The target is a DUF4287 domain-containing protein from the FCB group.

Target sequence: MDPLSMEKAMLNNMFEKTGKNIEDWLVLINSCNFFKHGEIVKYLKTKYSLTHGYANLIARKYLANN

Starting antibody Fv, numbered sequentially along each chain: VH: EVKLVESGGGLVQPGGSLSLSCAASGFTFSEFHMTWVRQPPGKALEWLALIMDEDNGGTTEYSASVKGRFTISRDNSQSILYLQMNALRAEDSATYYCTRVDWEYSTSAYWGQGTTLTVSS VL: DIQMTQSPASLSVSVGETVTITCRATKNINSFLAWYQQKQGRSPQLLVYAANKLVDGVPSRFSGSGSGTQFSLRINSLQSEDFGNYYCQHAYRYPRTFGGGTKLEIK

Predicted complex (target, then binder):
């Protein structure tokens, strides 16, 4: 599966796998005033027990908007 | 029930100092970001300062209008938010609100009733 | 810092009319935009977050829209209890500045 198809599948499955859709994760992360990819990934993995793949995707989506 | 009660407002001369406090109850205070927002009489809301929750290290942010003069702080054991205001000016005259930022909204979902500061000679 | 320009500054309208209030940001704030209502002598209340999401208990006649730099709050079938001041605020990066407000008066 190519990278774009994998990302689309992860976004489609995000609510089932993490309990929130991408929009809700972005609102949550926005409250924390993070500026760096690693900060966001660490926070999501440690506080919300997300897998690295989902934490990484959320961090990328948040910072792409900056 | 979430409750925020500001106090410490009053009349101060230009150049003076004043400390505001906000007593919080009905929630685990240390888990929430807190802000101060003010509103001069008949004018718009103005965001002033943020202090982050304990998990985010209690870091602070300020508006340009108050940076260097005002200090936000918190006492998590007593559930009190503070705003130390120094070098007060007439344009600092306003009602000051304490707010709680909820992670679900990423903004101020709960507001106190406000306390009023008047700076005049 | 990001500045918010809100318009109009005031409106005088009749009960039952539909109104639209707009807010423009000086930089892209994606969908991180909130709307507040402040009734005379009261503290502000959050109505809308993330540009278009209604806080629980807010009447469905309120709706938010927009993304990027341009946003709107729409009130359908205005009720007498809707008069007061409305403020937008960006919820993107700090400081999180407010718009200048809109005074909504019932004709």
């Amino acid at each position: 599966m190519d990278p774009l198809s994998m990302e689309k599948a992860m976004l489609n499955n995000m609510f089932e796998k993490t309990g929130k859709n991408i929009e809700d994760w972005l609102v949550l992360i926005n409250s924390c005033n993070f500026f760096k990819h690693g900060e966001i990934v660490k926070y999501l993995k440690t506080k919300y027990s997300l897998t690295h793949g989902y934490a990484n995707l959320i961090a990328r989506k948040y910072l792409a908007n900056n | 029930e979430v409750k925020l009660v500001e106090s410490g407002g009053g009349l101060v001369q230009p150049g003076g100092s004043l400390s505001l406090s906000c007593a919080a109850s009905g929630f685990t205070f240390s888990e929430f970001h807190m802000t101060w927002v003010r509103q001069p009489p008949g004018k718009a809301l103005e965001w002033l300062a943020l202090i982050m929750d304990e998990d985010n290290g209690g870091t602070t942010e300020y508006s340009a209008s108050v940076k260097g003069r005002f200090t936000i702080s918190r006492d998590n054991s007593q559930s009190i938010l503070y705003l130390q205001m120094n070098a007060l000016r007439a344009e600092d005259s306003a009602t000051y609100y304490c707010t709680r930022v909820d992670w679900e909204y990423s903004t101020s979902a709960y507001w106190g009733q406000g306390t009023t500061l008047t700076v005049s000679s | 810092d990001i500045q918010m320009t809100q318009s109009p500054a005031s409106l005088s309208v009749s009960v039952g009319e539909t109104v639209t209030i707009t807010c423009r940001a000086t930089k892209n704030i994606n969908s991180f935009l909130a709307w507040y209502q402040q009734k005379q002598g009261r503290s502000p209340q959050l109505l809308v977050y993330a540009a278009n999401k209604l806080v629980d208990g807010v009447p469905s006649r309120f709706s938010g829209s927009g993304s990027g730099t341009q946003f709107s709050l729409r009130i359908n079938s205005l009720q007498s209890e809707d008069f007061g001041n409305y403020y937008c605020q960006h919820a993107y990066r700090y400081p999180r500045t407010f718009g200048g407000g809109t005074k909504l008066e019932i004709k």

All structures and effects described here come from computation, and none has been measured.

## Mutant 1: heavy S106N

The starting design is the first template. Its heavy S106, in CDR-H3, lies against target V27 and S31 and hydrogen-bonds to target N30 and the S31 backbone. Under S106N, the predicted affinity moves downward. The mutant cannot be placed reliably on the target, so its contacts are unknown, but the site may be too snug for an amide. The template keeps serine.

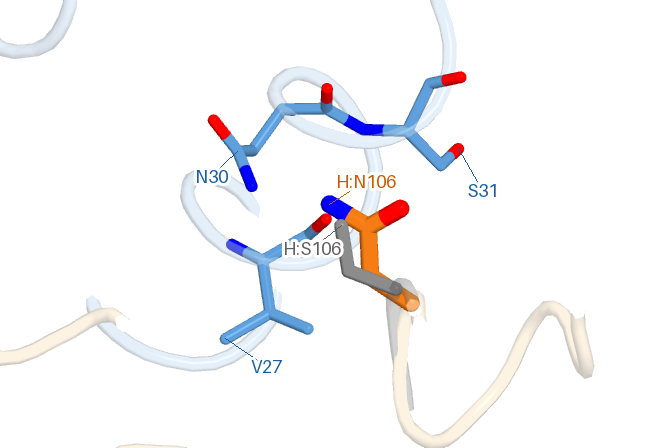
Heavy S106N is overlaid on the template's pose, with the old side chain gray, the new one orange and target V27, N30 and S31 blue. In every panel, a dashed line is a polar contact in that particular model; a bond that most other predictions lack is treated as absent in the text.

## Mutant 2: light R96L

Light R96, in CDR-L3, hydrogen-bonds to the backbone of target N30. In the model, the R96L change seems to hurt. No dependable structure emerges, but a leucine side chain cannot donate a hydrogen bond, which is a plausible cause. Arginine stays.

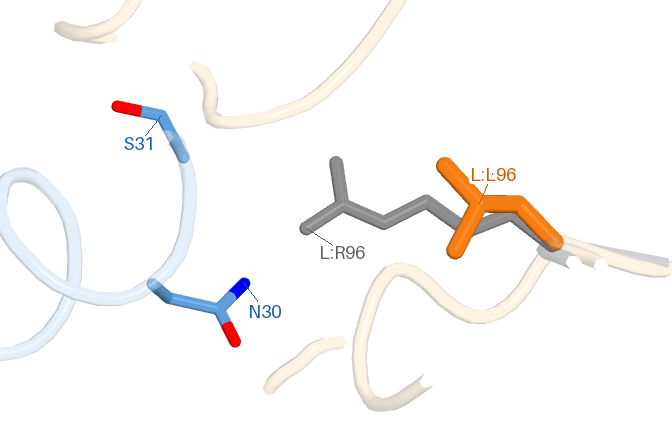
Light R96L is overlaid on the template's pose beside target N30 and S31.

## Mutant 3: light R96I

Isoleucine now replaces the same arginine, the partner of the target N30 backbone. The binder bearing R96I is predicted to engage the target less tightly than the template does. Its placement is again uncertain. Two aliphatic replacements faring alike suggest that hydrophobic bulk cannot stand in for arginine's reach and polar tip.

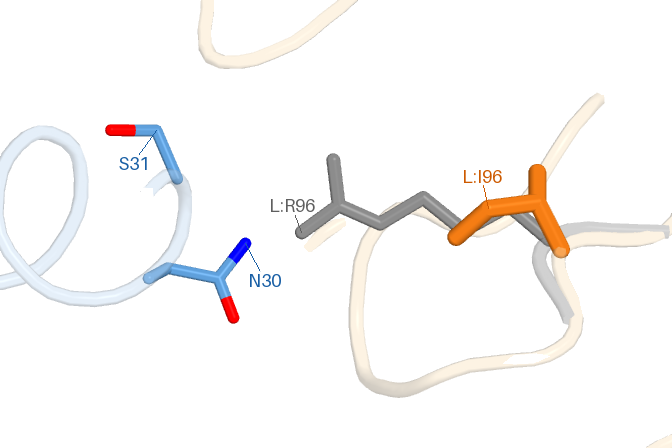
Light R96I is superimposed on the template's pose near target N30 and S31.

## Mutant 4: light Y92I

Light Y92, in CDR-L3, rests against target N66. In silico, Y92I should lower affinity for the target. The binding mode is unresolved, though a branched, wholly nonpolar side chain may be a poor neighbour for an asparagine. The starting design remains the template.

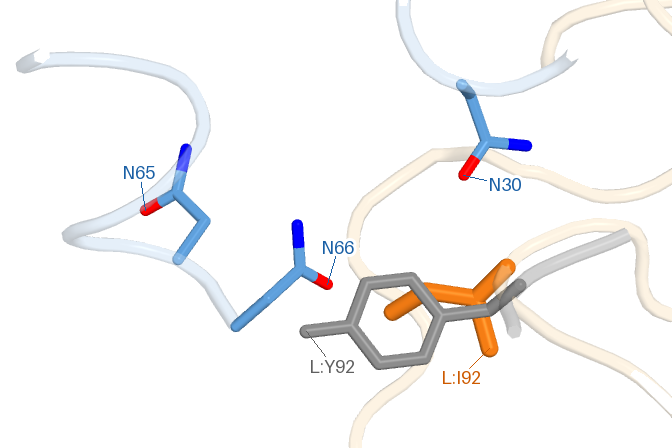
Light Y92I is shown with target N30, N65 and N66.

## Mutant 5: heavy N56H

Heavy N56, in CDR-H2, only grazes target C32, F34 and Y43. If N56H is made, binding is predicted to be far better.

Histidine packs against all three residues, and its flat ring probably covers this largely hydrophobic, aromatic patch more fully than a small amide can. Elsewhere, heavy S106 trades packing for a hydrogen bond at target S31, heavy W103 leaves target L28, and light K53 loses its salt bridge to target D24. This mutant becomes the template.

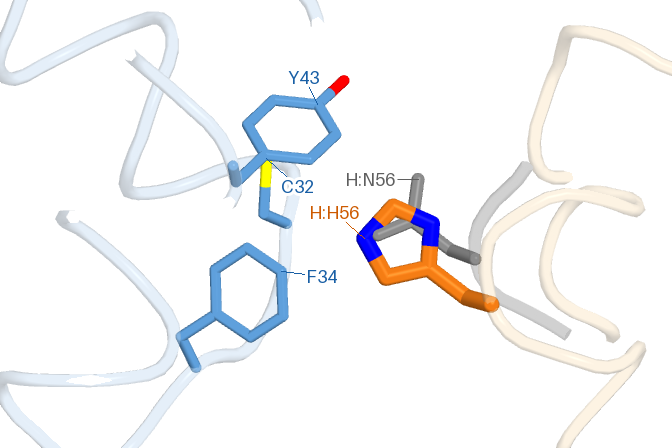
Heavy N56H is shown with target C32, F34 and Y43.

## Mutant 6: heavy S106N

In the new template, heavy S106 touches target V27 and hydrogen-bonds to target N30 and S31 and to the backbone at V27 and S31. The S106N change seems to hurt predicted binding here too.

Asparagine packs against all three residues and keeps bonds to target N30 and the S31 backbone. New hydrogen bonds form elsewhere, but heavy H56 loses target Y43, light F32 loses target Y62, and light A91 loses its backbone bond to target N30. The larger side chain may fit only by disturbing other contacts, and it is not retained.

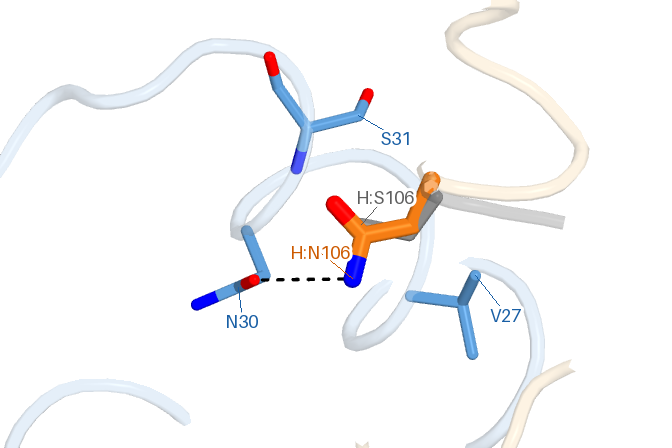
Heavy S106N appears beside target V27, N30 and S31.

## Mutant 7: light F32L

Light F32, in CDR-L1, lies across target L26, V27, N30 and Y62. The binder bearing F32L is expected to engage the target far less tightly than the template does. The model yields no trustworthy arrangement for it. Since leucine is also hydrophobic, the breadth and flatness of the ring probably matter on this helical surface.

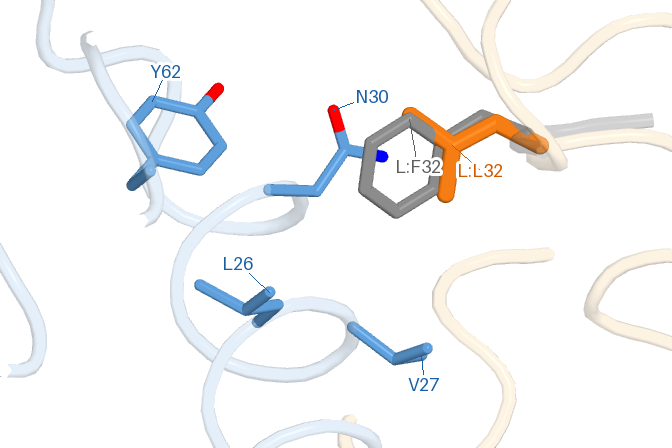
Light F32L is shown with target L26, V27, N30 and Y62.

## Mutant 8: light K53H

Light K53, in CDR-L2, forms a salt bridge with target E23 in the current template. In silico, K53H should lower affinity. Histidine still touches the glutamate, but the salt bridge is gone, presumably because histidine is shorter and mostly uncharged at neutral pH. Lysine stays.

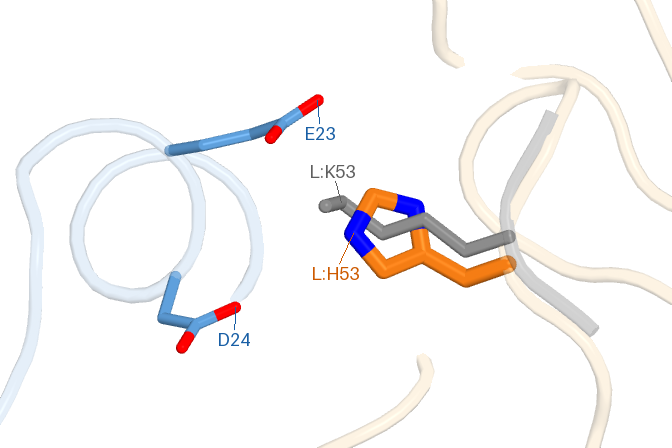
Light K53H appears beside target E23 and D24.

## Mutant 9: light F32R

Arginine replaces the ring of light F32, which covers target L26, V27, N30 and Y62. If F32R is made, binding is predicted to be far poorer. No reliable contacts can be assigned, but a flexible, charged side chain is probably costly to bury against this mostly nonpolar surface. As with leucine, the result points to a need for the ring, which the template keeps.

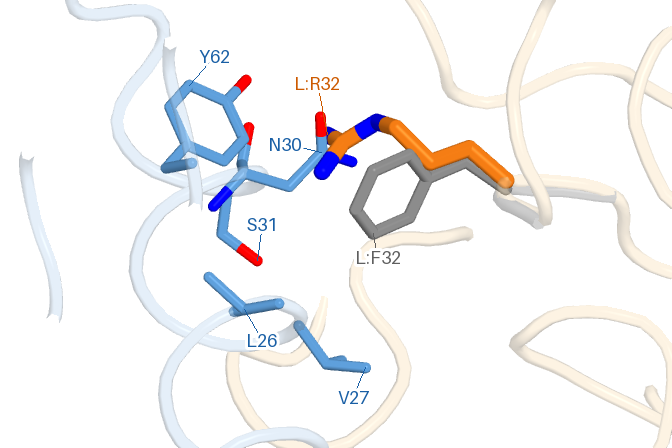
Light F32R is overlaid on the template's pose near target L26, V27, N30 and Y62.

## Mutant 10: heavy W103L

Heavy W103, in CDR-H3, sits against target S31 and C32. Under W103L, the computed affinity moves upward.

Leucine still touches target S31 and now hydrogen-bonds to it through its own backbone. Heavy E104 gains a salt bridge with target K20, and light N30 gains hydrogen bonds to target N66 and the N65 backbone. Meanwhile light F32 loses target L26, and light R93 loses a bond to the target F34 backbone. Removing the bulky indole may let the loop settle more favorably. The change joins heavy N56H in the template.

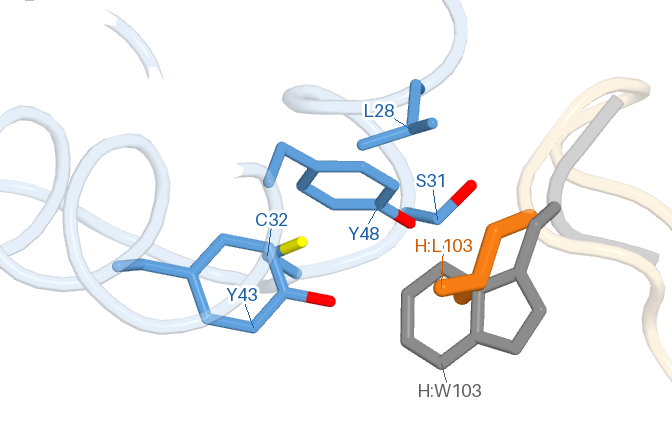
Heavy W103L is shown with target L28, S31, C32, Y43 and Y48.

## Mutant 11: heavy L103F

Heavy L103 meets target S31 through packing and a backbone hydrogen bond. The L103F change seems to do little to predicted binding. Phenylalanine keeps both contacts and reaches target L28, while heavy E104 loses its salt bridge to target K20. Gain and loss may cancel, and leucine stays.

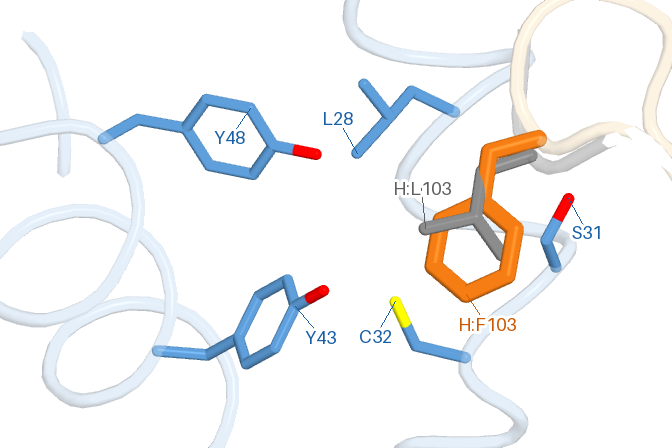
Heavy L103F appears among target L28, S31, C32, Y43 and Y48.

## Mutant 12: heavy S106L

Heavy S106 rests on target V27 amid hydrogen bonds to target N30, S31 and the nearby backbone. The binder bearing S106L is predicted to engage the target far less tightly than the template does.

Leucine retains only the packing against target V27, and the antibody shifts. Despite some new contacts, heavy H56 leaves target F34 and Y43, and heavy D55 loses its salt bridge to target K47. Taken with the asparagine mutants, this suggests that added size is harmful here, especially without a polar group.

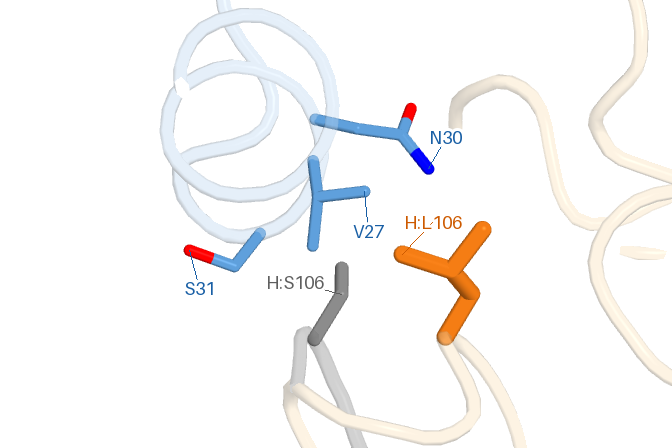
Heavy S106L is shown with target V27, N30 and S31.

## Mutant 13: light Y92Q

Glutamine replaces light Y92, whose side chain leans on target N66. In silico, Y92Q should not appreciably alter affinity. A hydrogen bond to that asparagine takes the place of packing. A polar-tipped side chain can apparently serve in either way, which may explain the contrast with isoleucine. The template keeps tyrosine.

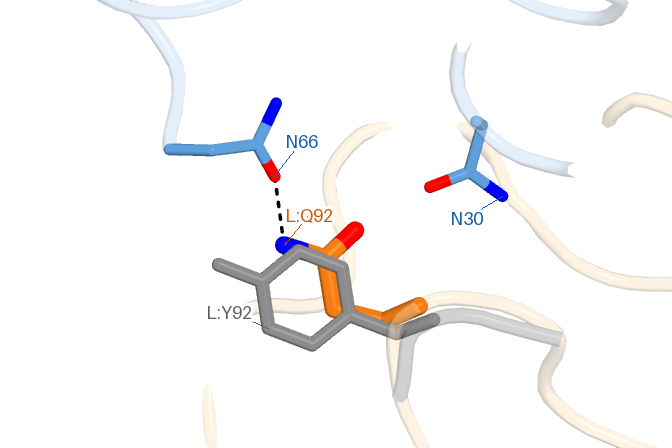
Light Y92Q appears beside target N30 and N66.

## Mutant 14: heavy L103E

Glutamate replaces heavy L103, which contacts target S31. If L103E is made, binding is expected to be comparable.

Glutamate packs against target L28 and Y43, hydrogen-bonds to target Y43 and Y48, and pairs with target K47. However, the leucine's contacts with target S31 disappear, as does a bond from heavy S106 to that serine. These losses and the cost of desolvating a charge may offset the gains. Leucine stays.

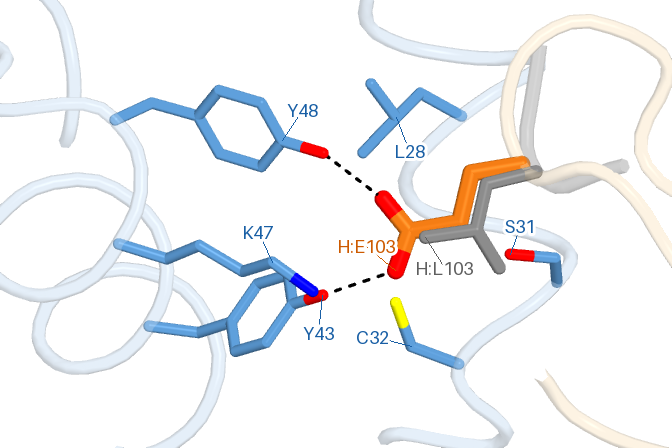
Heavy L103E is shown with target L28, S31, Y43, K47 and Y48.

## Mutant 15: heavy H56F

Heavy H56 covers target C32, F34 and Y43. Under H56F, the predicted affinity hardly moves. Phenylalanine packs against the same residues, suggesting that histidine's advantage over asparagine comes from ring shape more than from its nitrogens. Histidine remains in the template.

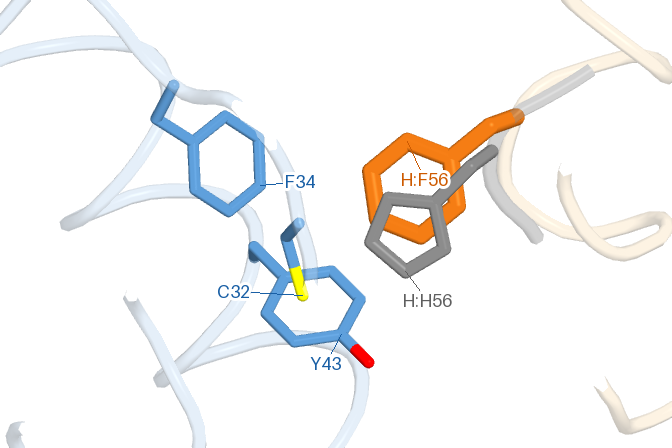
Heavy H56F appears beside target C32, F34 and Y43.

## Mutant 16: heavy V101F

Heavy V101, in CDR-H3, makes no consistent contact with the target. In the model, the V101F change seems to help.

Phenylalanine reaches target S31 and may fill space that valine leaves empty. The contacts explain this only partly, since heavy M52 loses target C32 and heavy S106 loses its bonds to the target backbone at V27 and S31. The change is carried forward.

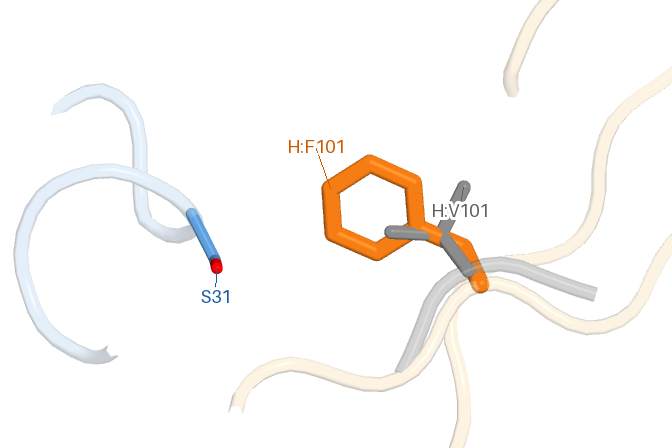
Heavy V101F is shown with target S31.

## The final design

The best design carries heavy N56H/V101F/W103L with an unchanged light chain. It is predicted to bind far better than the start, and its interface is modelled with confidence.

Final sequence: VH: EVKLVESGGGLVQPGGSLSLSCAASGFTFSEFHMTWVRQPPGKALEWLALIMDEDHGGTTEYSASVKGRFTISRDNSQSILYLQMNALRAEDSATYYCTRFDLEYSTSAYWGQGTTLTVSS VL: DIQMTQSPASLSVSVGETVTITCRATKNINSFLAWYQQKQGRSPQLLVYAANKLVDGVPSRFSGSGSGTQFSLRINSLQSEDFGNYYCQHAYRYPRTFGGGTKLEIK

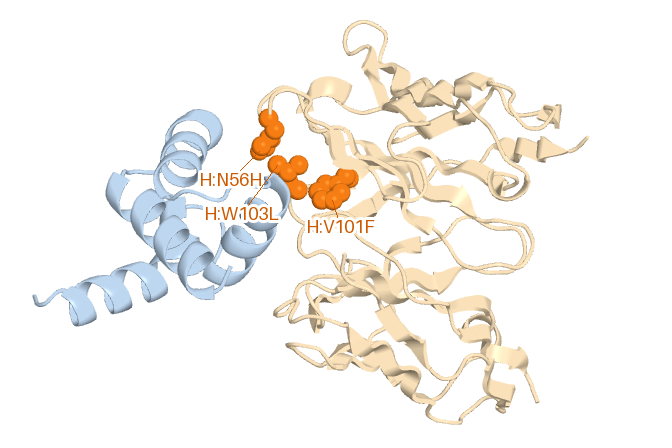
The final complex shows the target in pale blue and the binder in pale orange, with the heavy N56H/V101F/W103L side chains as orange spheres.

The predictions favor a binder that surrounds target N30 and S31 with hydrogen bonds. These come from a small, polar serine at heavy 106 and a long donor, arginine, at light 96, supported by heavy H33 and the backbones of light A91 and heavy L103. Around this centre they favor rings: phenylalanine at light 32 against target V27 and N30, histidine or phenylalanine at heavy 56 against target C32, F34 and Y43, and phenylalanine at heavy 101 against target S31.

Heavy 103 is more permissive, accepting leucine, phenylalanine or glutamate, and light 92 accepts tyrosine or glutamine opposite target N66. Light 53 favors a positive charge facing target E23. The salt bridges from heavy D55 and E104 to target K47 and K20 are present in the model but not tested directly.

The predictions argue against enlarging heavy S106, replacing light F32 with leucine or arginine, putting aliphatic side chains at light 92 or 96, using histidine at light 53, and keeping tryptophan at heavy 103.